The starting design is a 65-residue minibinder against NADP-dependent malic enzyme.

Target sequence: MNDDLDSTTKQEALNYHSRGGKPGKISIMPTKPLSTQYDLSLAYSPGVAAPCLEIAKNPEVVYDYTAKSNCVAVISNGTAVLGLGNIGPLAAKPVMEGKAVLFKRFADIDAVDIEVGTENIEILSMQ

Starting design: MMIAIGYLRPSGLKLYFEKKPGEIIEYSEESFQKFLEKQRKLNKNISEEDEKRLRIVYKILLGVL

Co-folded model of the target and the binder:
């Protein structure tokens, strides 16, 4: 009944998710320059010790110096995928990436999706 | 199963959401208010701005946005 319409949309969606040389919908973007050795000395060793020591003195400044102030993980084992049922963690990844990019688009929330085996996520939730 | 866990700007508002296998949660004002009350137990204060962001988050987690 809807196979022709679904088939055209399916092909466009597959192309959307693979095109441009970057599969999927999420990429990591550093928020600071990393092009020089000086940049690296600030971003990592030895400069990274400065914010670490400030946070050790006053934990509240973690929200000033790290991405903790805006960071959400969406963790799934593929058993709660709308309309598809239990398709497993790998097959769920496009949907979970979808949720993560919607968080950015509509709420300016930085999110990452993590797909795990069924037993691991259930163990964590029982604690 | 799906868990969303983390922190939102500006003060690191704590977020926790869990949806168990087979559980059906429909978006409604009543279900949103229950979700919001759970976040209020994790956080001392939730501003009106944070509440608006949490509603968007809740809609996305339920697949209705």
């Amino acid at each position: 009944m809807n196979d022709d319409l679904d088939s055209t949309t399916k092909q466009e969606a597959l192309n959307y998710h693979s095109r441009g040389g970057k599969p999927g919908k999420i990429s990591i973007m550093p928020t600071k320059p990393l092009s020089t050795q000086y940049d690296l000395s600030l971003a990592y060793s030895p400069g990274v010790a400065a914010p670490c020591l400030e946070i050790a003195k006053n934990p509240e400044v973690v929200y000033d110096y790290t991405a903790k102030s805006n960071c959400v993980a969406v963790i799934s084992n593929g058993t709660a995928v709308l309309g598809l049922g239990n398709i497993g963690p790998l097959a769920a990844k496009p949907v979970m990436e979808g949720k993560a990019v919607l968080f950015k688009r509509f709420a300016d929330i930085d999110a990452v999706d993590i797909e795990v085996g069924t037993e691991n996520i259930e163990i964590l939730s029982m604690q | 199963m799906m868990i969303a866990i983390g922190y939102l700007r500006p003060s690191g508002l704590k977020l926790y959401f869990e949806k168990k296998p087979g559980e059906i949660i429909e978006y409604s004002e009543e279900s949103f208010q229950k979700f919001l009350e759970k976040q209020r137990k994790l956080n001392k204060n939730i501003s009106e701005e944070d509440e608006k962001r949490l509603r968007i988050v809740y809609k996305i987690l339920l697949g209705v946005l």

The binder's first strand pairs with a target strand, with I3, I5 and Y7 making backbone hydrogen bonds to target I75, A73 and C71. Its second helix lays I56, V57, I60 and L61 against a target helix bearing K99, L102, F103 and F106. All structures and binding effects described here are computed, and none has been measured. Each mutant is made from, and compared with, the working design, meaning the best one so far.

## Mutant 1: L15K + L65M

L15, on the binder's second strand, packs against target V72, and the terminal L65 rests on target F106. With both replaced, predicted binding is reduced. M65 still meets F106, but K15 leaves V72 and only grazes target S125. Trading a hydrophobic contact for a charged side chain is the likelier cost, though the substitutions are not separated.

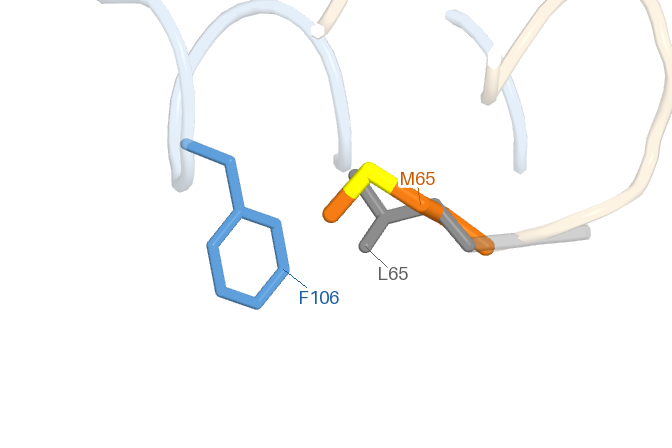
L65M beside target F106, with the old side chain in gray, the new one in orange and the target in blue. Dashes in these pictures mark polar contacts in a single prediction; a bond that most other predictions lack is treated as absent in the text.

## Mutant 2: R9W + G12R

The binder's loop residue R9 touches target S69 and N70 and forms a salt bridge with target D108, while G12 just brushes S69. Predicted affinity rises, and this becomes the working design.

W9 gives up the salt bridge but keeps the other contacts. R12 forms its own with target E60 and packs on target Y63 and S69, and binder Y7 gains a hydrogen bond to Y63. A long, positive side chain in place of glycine plausibly extends the interface, although the credit belongs to the pair.

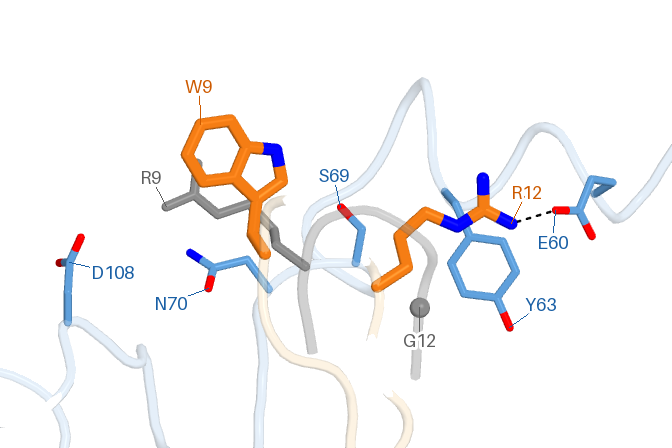
R9W + G12R with target E60, Y63, S69, N70 and D108.

## Mutant 3: I5M + Y7F + P21I

Binder I5 pairs with target A73 through its backbone, Y7 hydrogen-bonds to target Y63 and packs on Y63, K68 and S69, and P21 lies at the fringe near target T79. Computed binding goes down sharply. The strand pairing survives, but F7 loses the Y63 hydrogen bond and the S69 contact, and I21 adds little. Methionine may suit the strand less well than branched isoleucine, but the contacts identify no single cause.

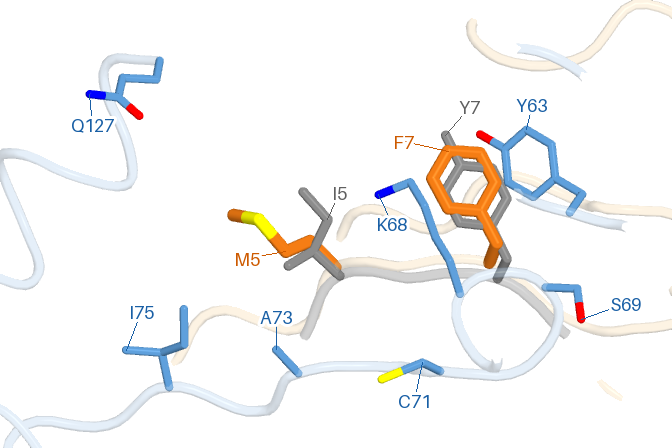
Y7F and I5M with target Y63, K68, S69, C71, A73, I75 and Q127.

## Mutant 4: L15F

Binder L15, which packs on target V72, is now changed alone. The result is a much poorer predicted binder. F15 still touches V72, so lost contacts do not explain the drop. A rigid aromatic ring may simply fit badly in a space suited to leucine.

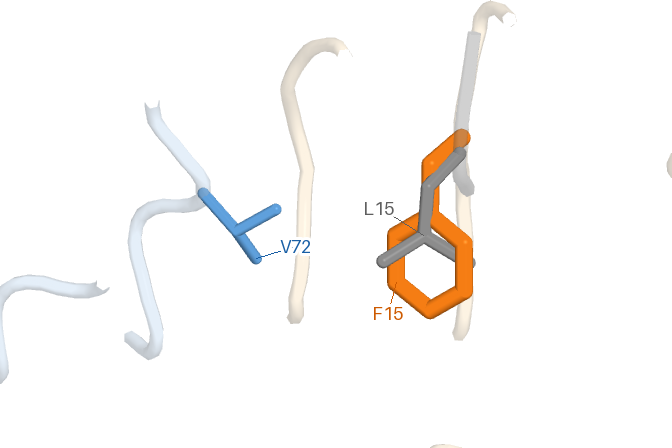
L15F next to target V72.

## Mutant 5: M2I + L8I + L65I

In the binder's first strand, M2 packs on target V74, M96 and K99, and L8 on target I109; L65 contacts target F106. This mutant is predicted to bind more tightly and takes over as the working design.

The contacts do not show why. I8 keeps I109, but I2 only skims its neighbors and I65 merely grazes target L102. Isoleucine favors strand conformations, so I2 and I8 may steady the binder's pairing edge.

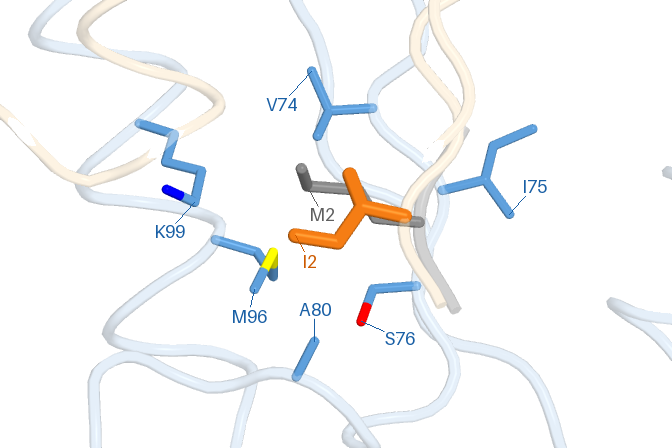
M2I among target V74, I75, S76, A80, M96 and K99.

## Mutant 6: Y16E + K44P

Neither Y16, on the binder's second strand, nor K44, in a loop, makes lasting contact with the target. Predicted binding is essentially unchanged. The new residues also stay clear of the target, which probably explains the tolerance. Neither is carried forward.

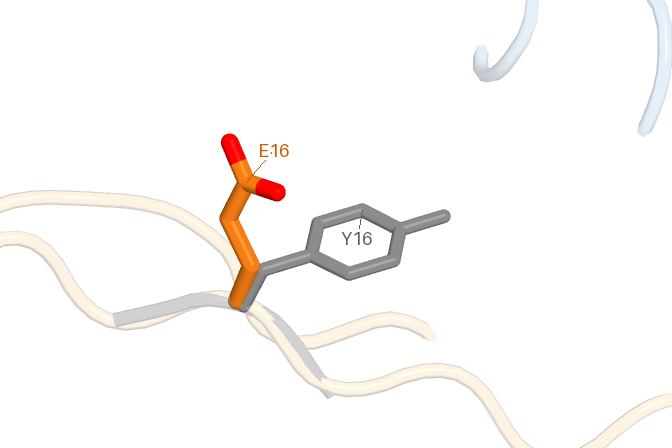
Y16E, with no target residue near enough to draw.

## Mutant 7: K38E

K38 sits on the binder's first helix, away from the interface. Reversing its charge leaves predicted affinity about level. E38 finds no target partner either, so charge here seems to matter little, and the working design keeps K38.

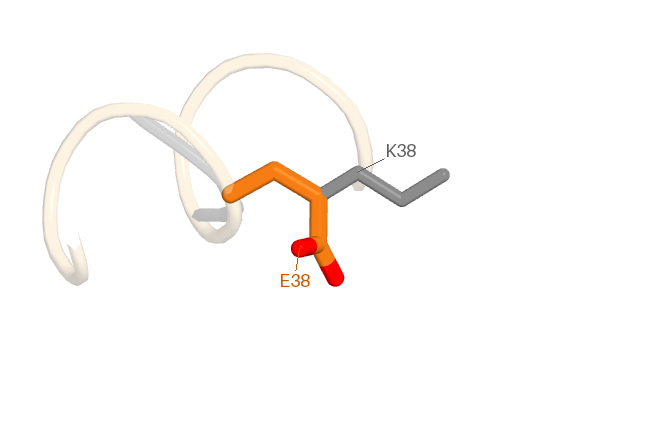
K38E, too far from the target for any of its residues to appear.

## Mutant 8: L61M

L61, on the binder's second helix, packs against target F103. Predicted binding is improved, and M61 joins the working design. Methionine keeps the F103 contact, while binder I2 now packs properly on target V74 and K99. A flexible, unbranched side chain may let the helix and strand settle together against this largely hydrophobic surface.

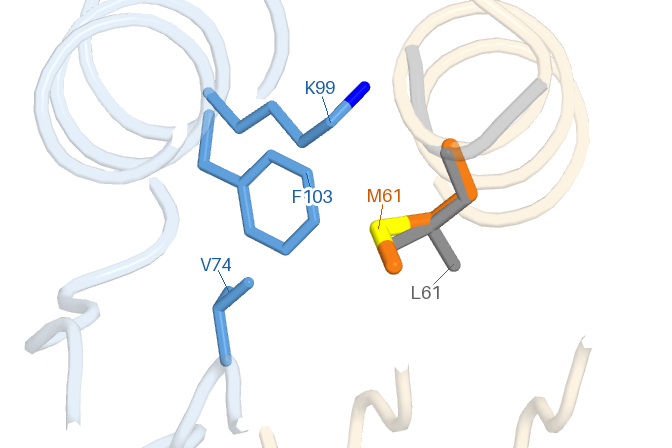
L61M with target V74, K99 and F103.

## Mutant 9: Y7L + I56R + I60Y

Binder Y7 lies against target Y63, K68 and S69. On the helix, I56 packs on target F106 and A107, and I60 on target K99, L102 and F103. Predicted affinity falls steeply. No reliable binding arrangement emerges, so new contacts cannot be read. Putting a charge and a bulky ring on the helix's hydrophobic face could be damaging, as could removing the ring at position 7.

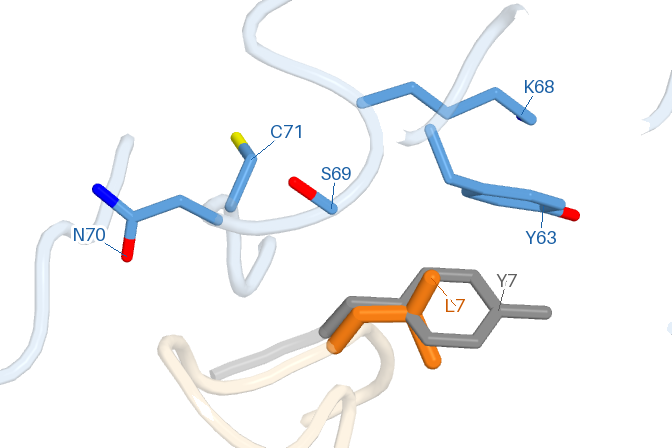
Y7L with target Y63, K68, S69, N70 and C71.

## Mutant 10: I8F + L15Q + I60L

All three binder residues make nonpolar contacts: I8 with target I109, L15 with target V72, and I60 with target K99, L102 and F103. The mutant is predicted to bind far more weakly, and its placement on the target is uncertain. Polar Q15 is a reasonable suspect, given the earlier results at that position, but F8 or L60 may also fit poorly.

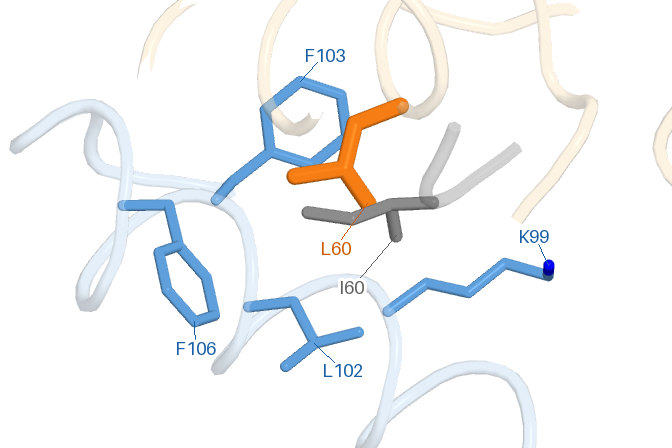
I60L with target K99, L102, F103 and F106.

## Mutant 11: G6D + R12P

Binder G6 sits in the pairing strand, just touching target C71 and V72, and R12 makes the salt bridge to target E60. Computed binding goes down a long way, with no dependable model of the complex. Aspartate may crowd a charge against V72, while proline cannot form the salt bridge and could distort the binder's second strand.

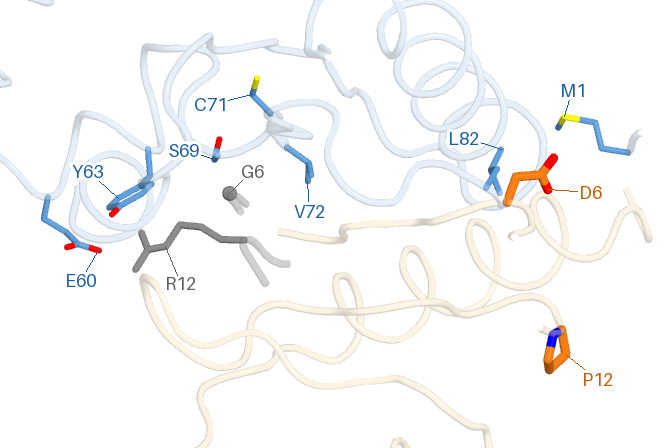
G6D + R12P laid onto the earlier design's pose, with target M1, E60, Y63, S69, C71, V72 and L82.

## Mutant 12: M1R + I8V

Binder M1 hydrogen-bonds through its backbone to target N77 and T79 and packs on target I121, while I8 packs on target I109. Predicted binding is greatly reduced.

Both new residues keep those partners, and binder R12 even gains a salt bridge to target D64 while losing its S69 contact. The contacts therefore explain little. Arginine may be a poor neighbor for nonpolar I121, or valine may cover I109 less fully.

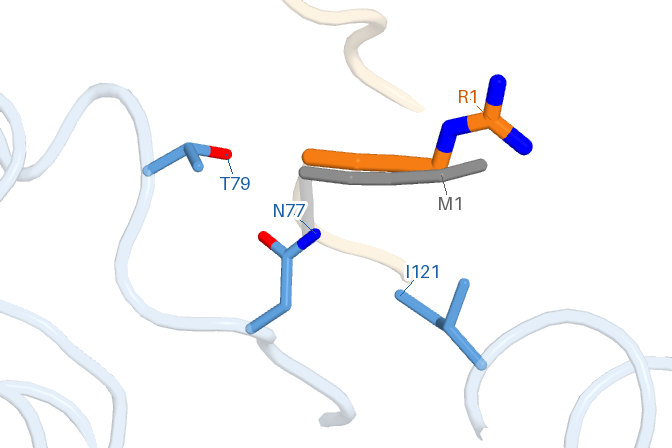
M1R with target N77, T79 and I121.

## Mutant 13: I2K + L15F

Binder I2 packs on target V74, M96 and K99, and L15 on target V72. This is a far poorer predicted binder, and it cannot be placed on the target with confidence. L15F was already costly alone. K2 may add to the harm by bringing a positive charge beside K99, but its share is unknown.

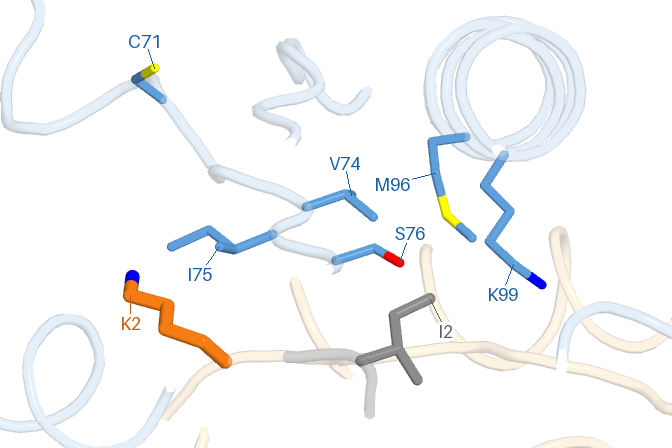
I2K laid onto the earlier design's pose, with target C71, V74, I75, S76, M96 and K99.

## Mutant 14: A4G + I8E

In the binder's first strand, A4 lightly touches target V72 and A73, and I8 contacts target I109. Predicted affinity falls heavily, leaving no trustworthy pose. Glycine probably loosens the strand, and glutamate would put a charge against a hydrophobic partner; either could account for the loss.

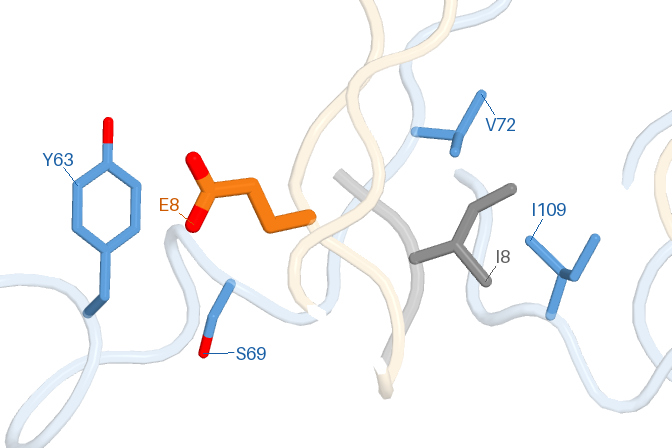
I8E laid onto the earlier design's pose, with target Y63, S69, V72 and I109.

## Mutant 15: I3G + I5A

Binder I3 and I5 pair with the backbone of target I75 and A73, and I3 also packs on target I121. Computed binding goes down markedly. The backbone hydrogen bonds persist, but G3 loses I121, and binder I2 and I65 no longer pack on target V74 and F106. Pairing alone appears insufficient, perhaps because larger side chains help hold the strand in shape.

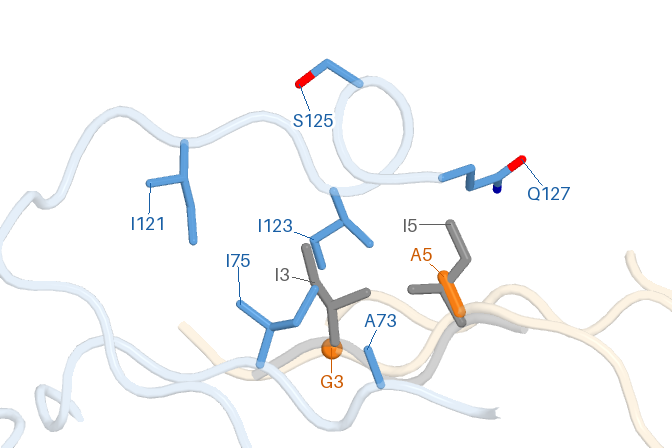
I3G + I5A with target A73, I75, I121, I123, S125 and Q127.

## Mutant 16: I2F + A4S + I60F

Binder I2 and I60 both meet target K99, with I2 also on target V74 and M96 and I60 on target L102 and F103. A4 lies near target V72 and A73. Much weaker binding is predicted, and the docking is too uncertain to interpret. Two new rings may overfill the region around K99, though polar S4 could contribute.

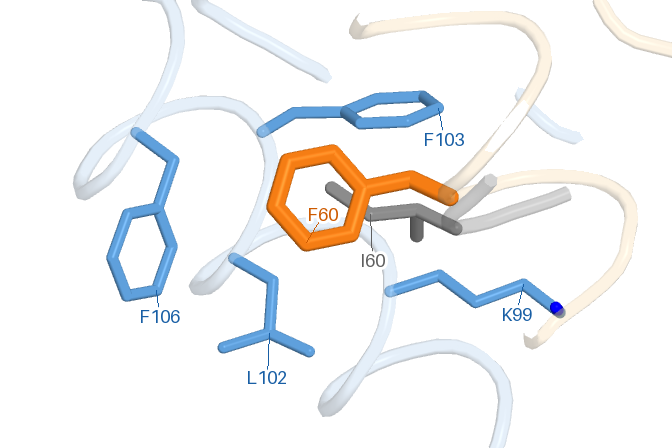
I60F with target K99, L102, F103 and F106.

## Mutant 17: I5A + R12A + I60V

Binder I5 pairs with target A73, R12 forms the salt bridge with target E60, and I60 packs on target K99, L102 and F103. Predicted binding is reduced.

A5 and V60 keep their partners. A12 still touches target Y63 and S69 but loses the salt bridge, a plausible cost, and binder Y7 loses its hydrogen bond to Y63. I5A appears here with a smaller drop than in mutant 15, hinting that I3G mattered there.

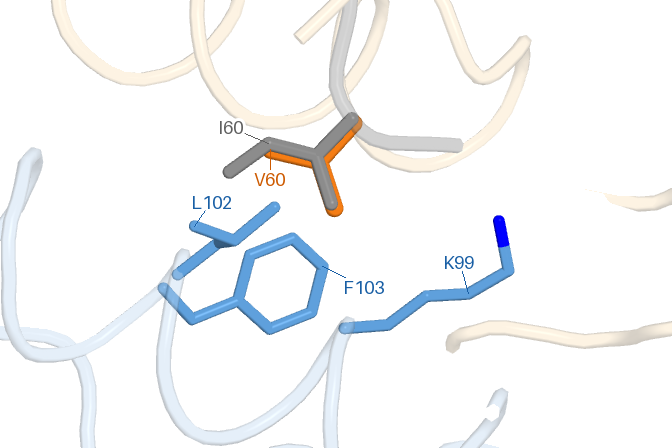
I60V with target K99, L102 and F103.

## Mutant 18: I3M + Y7F

Binder I3 packs on target I121, and the Y7 hydroxyl hydrogen-bonds to target Y63. Computed binding holds about steady, and the working design stays as it is.

Both interactions disappear, but the backbone pairing remains, F7 still packs on target Y63, K68 and S69, and binder I5 gains contact with target I75. The hydroxyl thus seems dispensable, which shifts suspicion in mutant 3 toward I5M or P21I.

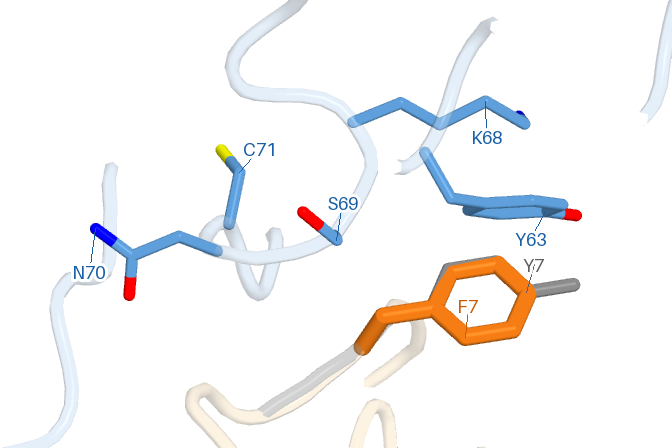
Y7F with target Y63, K68, S69, N70 and C71.

## What the predictions favor

The best design overall is mutant 8, which carries M2I + L8I + R9W + G12R + L61M + L65I. Its interface is modelled with confidence, and its predicted affinity is far higher than that of the starting design.

Final design: MIIAIGYIWPSRLKLYFEKKPGEIIEYSEESFQKFLEKQRKLNKNISEEDEKRLRIVYKIMLGVI

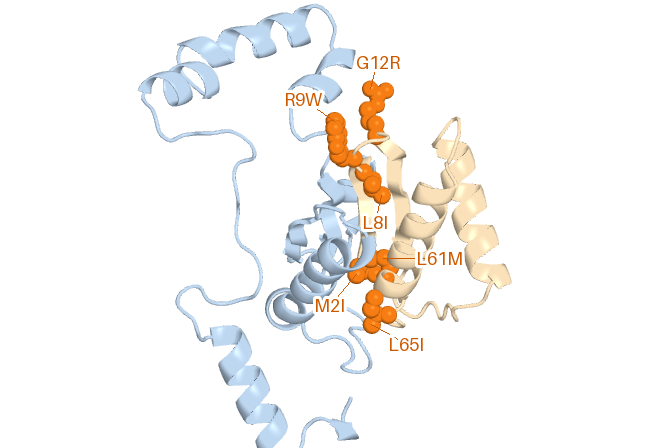
The final complex, with the target in pale blue, the binder in pale orange and side chains that differ from the start as orange spheres.

The predictions favor a binder strand that pairs with target C71, A73 and I75, with substantial nonpolar side chains at binder positions 3 and 5 and an aromatic ring at 7. Isoleucine suits 2 and 8, facing target V74 and I109, and methionine suits 1, beside target I121. Leucine is preferred at 15, against target V72. Arginine at 12, introduced together with W9, reaches target E60.

On the binder's helix, they favor medium-sized hydrophobic residues against target L102, F103 and F106: I56, V57, I60 and especially M61. Binder positions 16, 38 and 44 lie off the interface and appear tolerant.

The clearest thing to avoid is phenylalanine at binder position 15. The other warnings come from combined substitutions and are less certain: charges at 1, 2, 6, 8, 15 or 56, aromatic bulk at 2, 8 or 60, glycine at 3 or 4, and proline at 12.